The surface this binder covers is mixed: an apolar patch of phenylalanine, proline, leucine, valine and methionine, bordered by acidic glutamates and a basic arginine. It belongs to a JAB domain-containing protein from Methanobacteriales, and the binder is a 64-residue minibinder. Every effect on binding described here comes from a computed interface score, not an experiment, and the structures are modelled too.

Target sequence: MGLIERILDFMGVKPVRRVLIDSDVIEEALEIARRSHPHEFVALLEGKQEGDALHITGLIFLPSRTSDEGAVMDVLMLPPFTGTVGSVHSHPGPSNLPSGADMQFFSKNGLFHMIIAHPYTVETIAAYTRQGVPVGFEVV

Starting binder sequence: MSEFDEAVLNLVEILADLLSRGGVSKRNARRFLELLERAIPRMTDPERREAYEQAKATLEAALQ

Folding the sequences together gives this model.
Amino acid sequence: MGLIERILDFMGVKPVRRVLIDSDVIEEALEIARRSHPHEFVALLEGKQEGDALHITGLIFLPSRTSDEGAVMDVLMLPPFTGTVGSVHSHPGPSNLPSGADMQFFSKNGLFHMIIAHPYTVETIAAYTRQGVPVGFEVV
Amino acid sequence: MSEFDEAVLNLVEILADLLSRGGVSKRNARRFLELLERAIPRMTDPERREAYEQAKATLEAALQ
Repeated sequence: MGLIERILDFMGVKPVRRVLIDSDVIEEALEIARRSHPHEFVALLEGKQEGDALHITGLIFLPSRTSDEGAVMDVLMLPPFTGTVGSVHSHPGPSNLPSGADMQFFSKNGLFHMIIAHPYTVETIAAYTRQGVPVGFEVV
Repeated sequence: MSEFDEAVLNLVEILADLLSRGGVSKRNARRFLELLERAIPRMTDPERREAYEQAKATLEAALQ
């Protein structure tokens, strides 16, 4: 057990050890990514941590991750999100590796993040922690 | 019209198209409609407001 895990355990915070994603969330994300091509699709992930398992059950669509004029508009348009645990976005190219901008976005937007690369199949999904470290998930 | 506004309007067209094909849930599309409904009353530019009203109507029709 690492130092950070010991601190969290002392504070009563459970680390996430499993990520479960409803199959309809995966299917919907792939469909929107395909229809959006070659534009990036982005959404927040809705879910709940139950013990050491994070269960992802929904999507909250965003028009973009960043906008020079939209920062105020993004705040004004978005409801209070009380269940967001991460994000998903697509790449129009074949790489599902995160960019520097992706890493910044991950650090601000929750625990679990997915990138879907062209041609937008289950096999093109890669998932990452808040810190951009590769992580697995289970489809349920 | 800003790049953000164009992204919003484009997303509405995508959602309307996918709703007609069963490619997106009505629940998730409805949640985006609710964001539009909250944003529109705050708009002071009449051309911007009209564009968003038309986008809202498009998404409402697709949700029927």

In the starting model, two binder helices and the loop between them make the contacts. Helix 1 sets Phe4, Ala7 and Val8 against the target's Pro63, and Leu15 against its Phe61. Asp17 pairs with the target's Arg35. On helix 2, Arg27 and Arg31 form salt bridges with the target's Glu46. This design is the first template, and each trial is compared with the template of the moment.

Trial 1 combines A7I, L18V, R27K and L35S. In the template, Ala7 touches target Pro63, Leu18 covers Ile32 and Arg35, Arg27 pairs with Glu46, and Leu35, on helix 2, rests on Met77 and Leu78. What happens when all four change?

Result: the set is expected to be a weaker binder. Ile7 still meets Pro63 and Lys27 keeps its salt bridge, but Ser35 only grazes target Leu76. Losing apolar surface at position 35 may contribute, though the four substitutions cannot be separated.

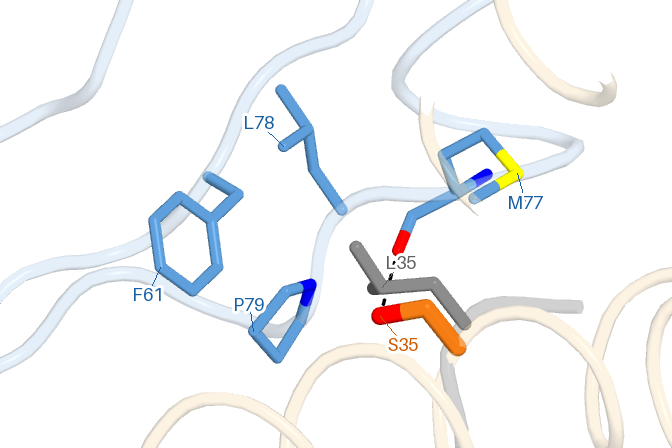
Close-up of L35S, with the old side chain gray, the new one orange and target residues Phe61, Met77, Leu78 and Pro79 blue. In every panel, a dashed line is a polar contact in that particular model; the discussion ignores those that don't recur across predictions.

Trial 2 combines G23S in the loop with L36A, R38D and R42V on helix 2. Arg38 lies against target Pro79 and Gly23 brushes Glu28 and Glu31, while Leu36 and Arg42 have no lasting target contact. Can this edge of the binder take such changes?

Result: the predicted effect is strongly negative. The model no longer places the binder reliably, so no new contacts can be read, and nothing here shows which substitution is responsible.

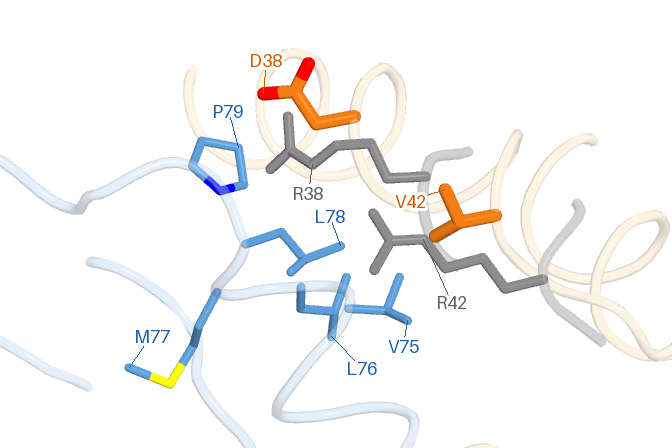
Close-up of R38D and R42V near target residues Val75, Leu76, Met77, Leu78 and Pro79.

Trial 3 brings F4H and S20R on helix 1 together with R31K and L35F on helix 2. Phe4 packs against target Pro63 and Met73; Ser20 touches nothing steadily; Arg31 pairs with Glu46 and covers Ile60; Leu35 meets Met77 and Leu78. Would a polar ring at position 4 serve as well?

Result: this version ranks worse. His4 gains a hydrogen bond to target Asp74, Lys31 keeps the Glu46 salt bridge, and Phe35 moves to Pro63 and Asp74, while Ala7 loses Pro63. The new contacts do not explain the drop.

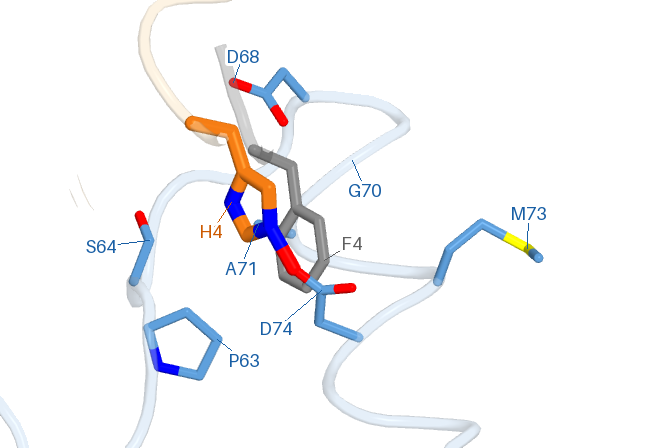
Close-up of F4H with target residues Pro63, Ser64, Asp68, Gly70, Ala71, Met73 and Asp74.

Trial 4 joins F4L, N28D, F32A and M43I. Besides Phe4 on Pro63 and Met73, the template has Asn28 hydrogen-bonded to target Glu28 and Phe32 stacked near Phe61, both from helix 2; Met43, in a loop, has no steady partner. Does the interface survive?

Result: it is computed to be highly unfavorable, with no trustworthy placement of the binder. Asp28 would bring a negative charge toward the target's Glu28, a plausible contributor among several.

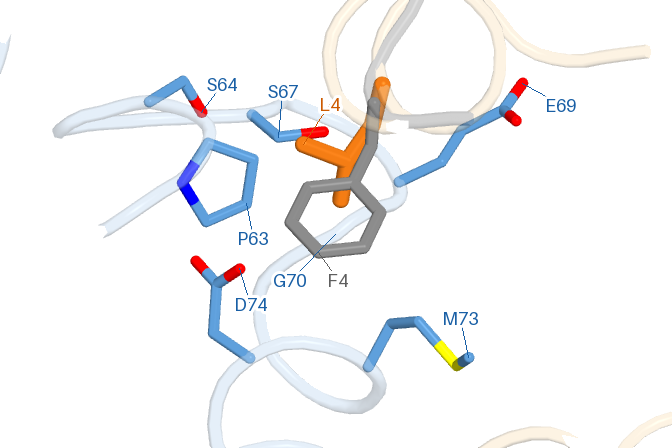
Close-up of F4L, laid onto the earlier design's pose, with target residues Pro63, Ser64, Ser67, Glu69, Gly70, Met73 and Asp74.

Trial 5 makes a single substitution, L11W, in the middle of helix 1. Leu11 only skims target Phe61, Leu62 and Pro63. Would a large aromatic side chain use this spot better?

Result: the substitution is expected to hurt. Trp11 does reach Ile32, Phe41 and Phe61 of the target, and Phe4 picks up Val75, but Ala7 loses Pro63. Tryptophan may simply be too bulky here, pushing neighboring contacts out of place.

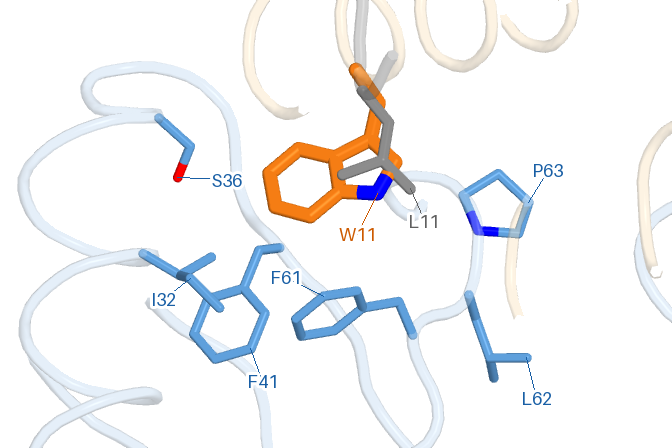
Close-up of L11W with target residues Ile32, Ser36, Phe41, Phe61, Leu62 and Pro63.

Trial 6 combines A7I, D17A and L18Y on helix 1 with R42W on helix 2. Ala7 touches target Pro63, Asp17 forms a salt bridge with Arg35, Leu18 covers Ile32 and Arg35, and Arg42 is unengaged. Can added bulk make up for a lost charge?

Result: the set ranks far worse, and its pose is too uncertain to interpret. Alanine cannot pair with Arg35, which may be part of the cost.

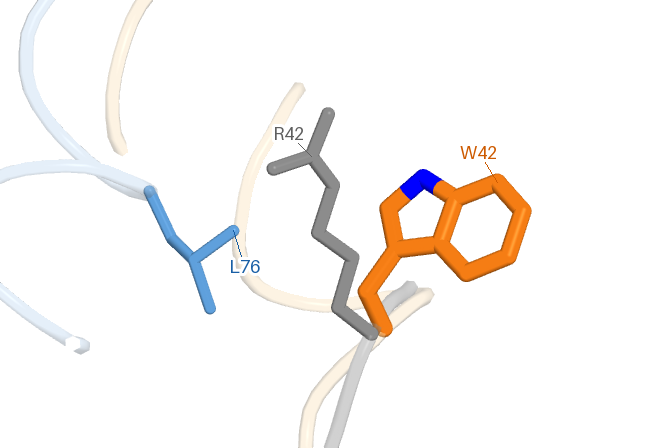
Close-up of R42W, laid onto the earlier design's pose, with target residue Leu76.

Trial 7 puts F4S and D17A on helix 1 beside N28Y and A29F on helix 2. The template's Phe4 packs on target Pro63 and Met73, Asp17 pairs with Arg35, Asn28 bonds to Glu28, and Ala29 just reaches Phe61. Do two new aromatics offset what is removed?

Result: by prediction this is a much weaker binder, again without a dependable pose. Serine offers far less apolar surface than phenylalanine, so F4S is one likely contributor, though not a proven one.

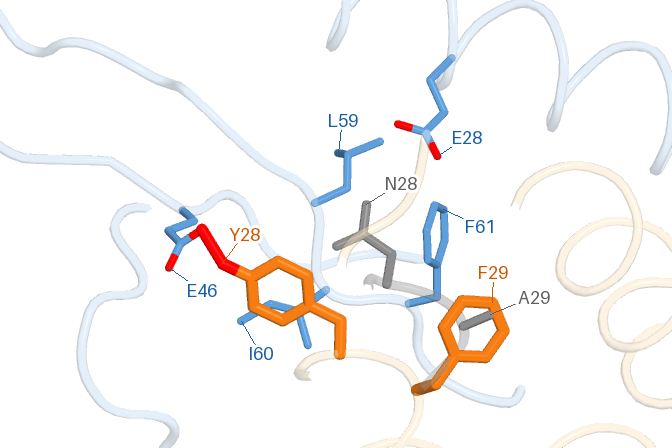
Close-up of N28Y and A29F with target residues Glu28, Glu46, Leu59, Ile60 and Phe61.

Trial 8 tests R27A alone, at the start of helix 2. Arg27 holds a salt bridge with target Glu46, and Arg31 makes another with the same residue. Is one of them enough?

Result: the predicted effect is negative. Ala27 has no steady target contact, and Arg31 lets go of Ile60. The likely reason is the lost charge pairing with Glu46.

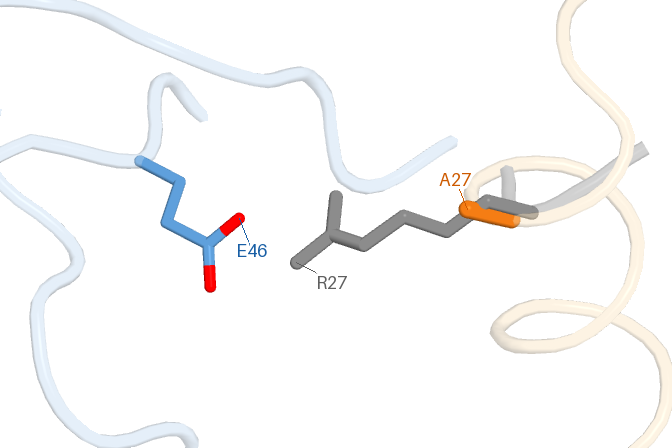
Close-up of R27A with target residue Glu46.

Trial 9 pairs L15A with L18K, both on helix 1. Leu15 packs against target Phe61, and Leu18 against Ile32 and Arg35. How much does the design rely on these leucines?

Result: the pair is computed to be far less favorable, and the binder's position becomes unreliable. Both substitutions give up apolar surface where the target is largely apolar, which probably matters, but their shares cannot be divided.

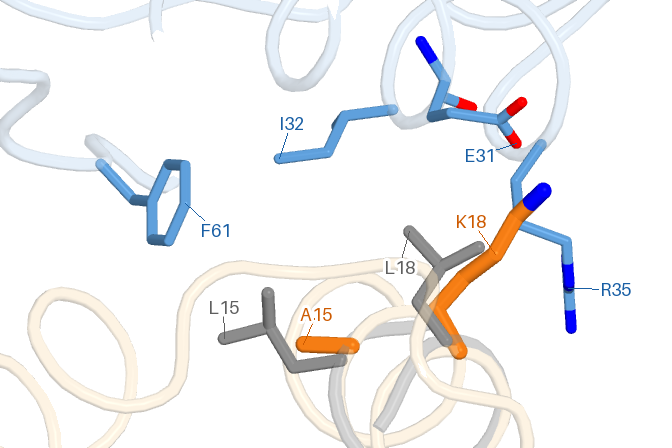
Close-up of L18K and L15A, laid onto the earlier design's pose, with target residues Glu31, Ile32, Arg35 and Phe61.

Trial 10 returns to position 4 with F4K alone. Phe4 covers target Pro63 and Met73. Could a long, charged chain do the same work?

Result: the variant ranks worse. Lys4 touches Val75 instead, and although Leu11 gains Phe61 and the side chains of Arg42 and Arg48 gain hydrogen bonds to the target's backbone, Arg31 and Arg38 lose Ile60 and Pro79. A charged side chain is probably a poor substitute for an aromatic ring on this apolar patch.

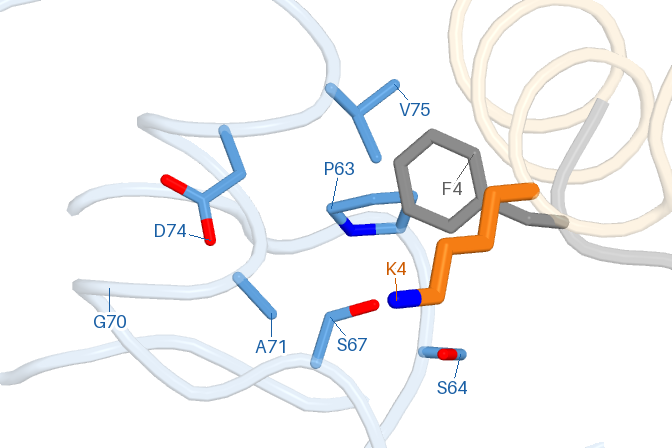
Close-up of F4K with target residues Pro63, Ser64, Ser67, Gly70, Ala71, Asp74 and Val75.

Trial 11 sets N10S on helix 1 beside R31M on helix 2. Asn10 lightly touches target His39, while Arg31 pairs with Glu46 and covers Ile60. Can an uncharged chain of similar length replace the arginine?

Result: a large loss is predicted, with no pose firm enough to read. Methionine cannot form the salt bridge to Glu46, a reasonable suspect, though N10S changes at the same time.

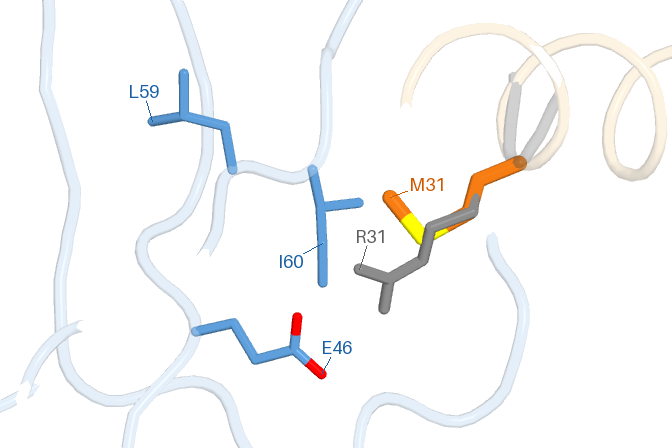
Close-up of R31M, laid onto the earlier design's pose, with target residues Glu46, Leu59 and Ile60.

Trial 12 combines F4L on helix 1 with G23D in the loop. Phe4 sits on target Pro63 and Met73; Gly23 brushes Glu28 and Glu31. What do a smaller apolar chain and a new acid do?

Result: the pair is expected to be a weaker binder. Leu4 keeps Pro63 and gains Val72, but Asp23 ends up close to Glu31. Repulsion between these like charges may explain part of the loss.

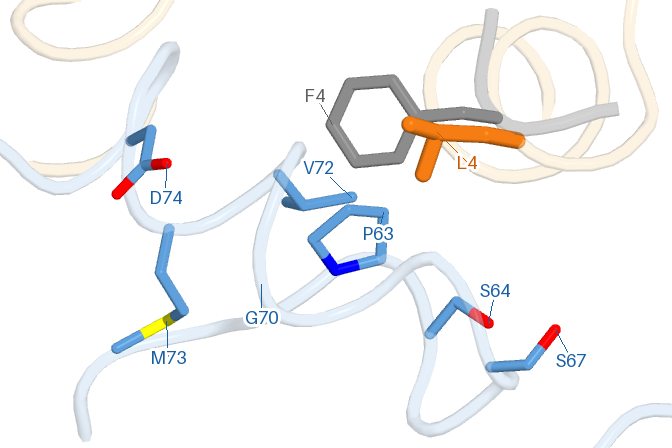
Close-up of F4L with target residues Pro63, Ser64, Ser67, Gly70, Val72, Met73 and Asp74.

Trial 13 joins S2N, near the binder's start, with L11M on helix 1. Ser2 has no steady contact, and Leu11 barely meets target Phe61, Leu62 and Pro63. Does a slimmer, flexible side chain suit position 11?

Result: the pair is expected to help, and it becomes the new template. Met11 packs on Phe61 and Leu35 gains Leu76, while Arg38 gives up Pro79; Asn2 is still unengaged. Methionine's flexibility may let it settle against Phe61, but S2N is not tested separately.

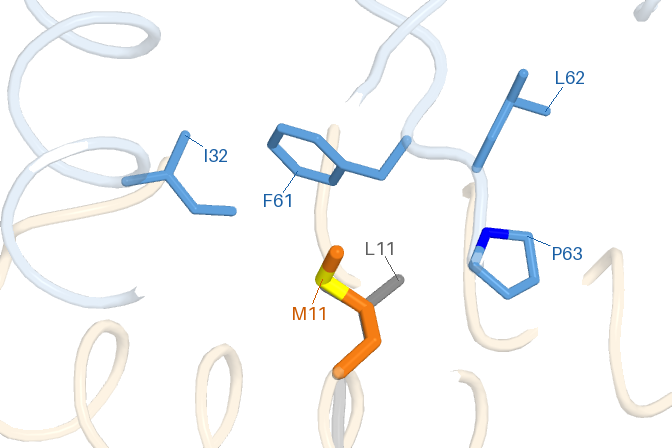
Close-up of L11M with target residues Ile32, Phe61, Leu62 and Pro63.

Trial 14 adds G23L, N28R, R31K and M43I to that template. Gly23 only brushes target Glu28 and Glu31, Asn28 bonds to Glu28 and packs on Phe61, Arg31 pairs with Glu46, and Met43 now touches Ala71. What does a positive charge at position 28 bring?

Result: the predicted effect is strongly positive, and this design becomes the template. Arg28 forms salt bridges with Asp24 and Glu28, and its side chain hydrogen-bonds to the backbone of Thr57. Leu23 packs on Glu31, Lys31 keeps its salt bridge, and Ile43 has no steady contact. Opposite charges at position 28 offer the clearest explanation, though the substitutions arrive together.

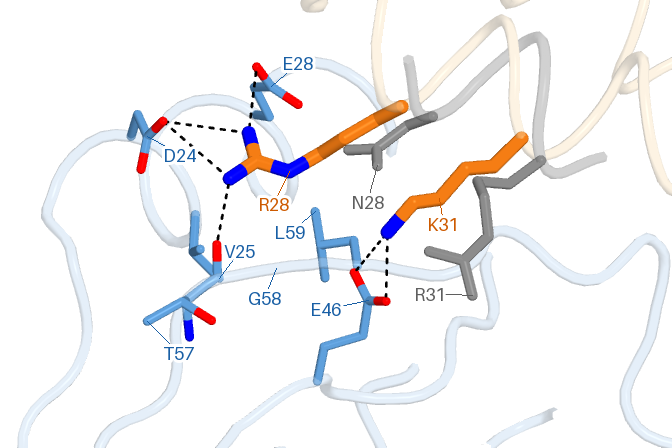
Close-up of N28R and R31K with target residues Asp24, Val25, Glu28, Glu46, Thr57, Gly58 and Leu59.

Trial 15 makes one substitution, N10R, on helix 1. Asn10 has only a faint contact with target His39. Is a longer side chain useful here?

Result: yes, by prediction; the variant ranks better and is carried forward as the template. Arg10 now packs on His39, probably because its greater length lets it reach.

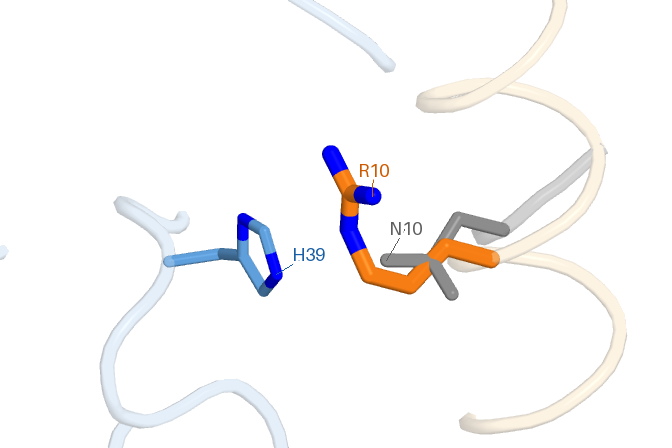
Close-up of N10R with target residue His39.

Trial 16 tests L18E alone on helix 1. In this template Leu18 packs on target Ile32. Will an acid be tolerated in its place?

Result: the substitution is computed to be highly unfavorable, and the binder loses its confident placement. A charged side chain is likely a poor match for Ile32.

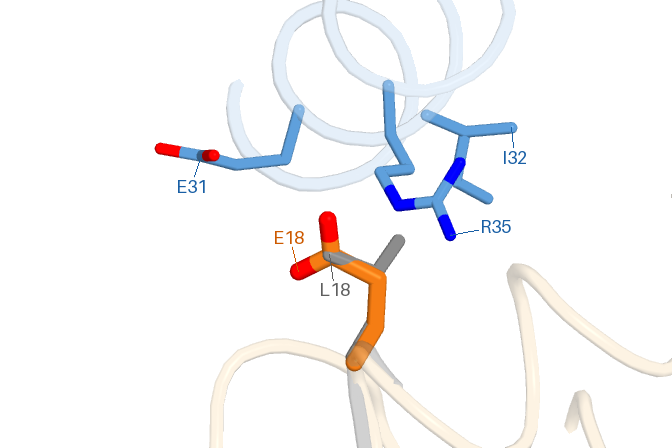
Close-up of L18E, laid onto the earlier design's pose, with target residues Glu31, Ile32 and Arg35.

Trial 17 pairs S25Y in the loop with A39W on helix 2. The backbone of Ser25 hydrogen-bonds to target Glu28, and Ala39 packs on Leu76. Do two large aromatics add grip?

Result: the pair ranks worse, so the template stands. Tyr25 keeps the backbone bond and adds Asp24, but Trp39 trades Leu76 for Met73, and Phe4, Arg42 and Ile43 lose Leu76, Val75 and Val72. Tryptophan's size may disturb this packing.

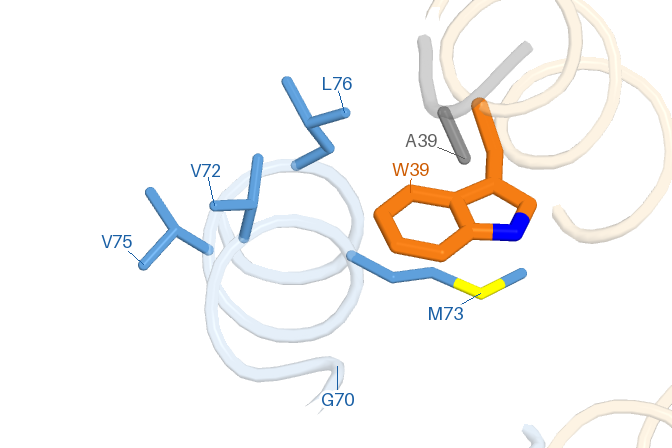
Close-up of A39W with target residues Gly70, Val72, Met73, Val75 and Leu76.

The best design is therefore the one from trial 15, predicted to be a far stronger binder than the start.

Final binder sequence: MNEFDEAVLRMVEILADLLSRGLVSKRRARKFLELLERAIPRITDPERREAYEQAKATLEAALQ

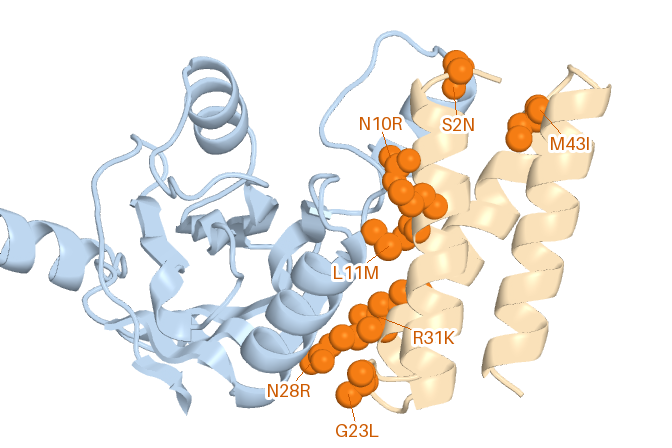
The whole final complex, target pale blue and binder pale orange, with side chains that differ from the start as orange spheres.

What does this target want from a binder? The predictions favor an apolar helix 1 facing Phe61, Pro63 and Ile32 of the target. Position 4 is best left as phenylalanine: lysine alone ranks worse, and histidine, leucine and serine all appear in losing sets. Position 18 favors leucine, with glutamate alone very costly. Position 11 seems to suit methionine, seen only alongside S2N, better than tryptophan.

Around that core, charge should complement the target. Basic side chains at 27 and 31 answer Glu46; removing the one at 27 hurts by itself, and lysine at 31 is compatible with the best design. Arginine at 28 looks valuable beside Asp24 and Glu28, although it arrives in a group. Asp17 opposite Arg35 is worth keeping, since both sets that remove it fare badly. Arginine at 10 is the cleanest gain, tested alone against His39.

The predictions advise against acids facing the target's glutamates, charged side chains on its apolar patch and, more tentatively, oversized aromatics where the packing is already close.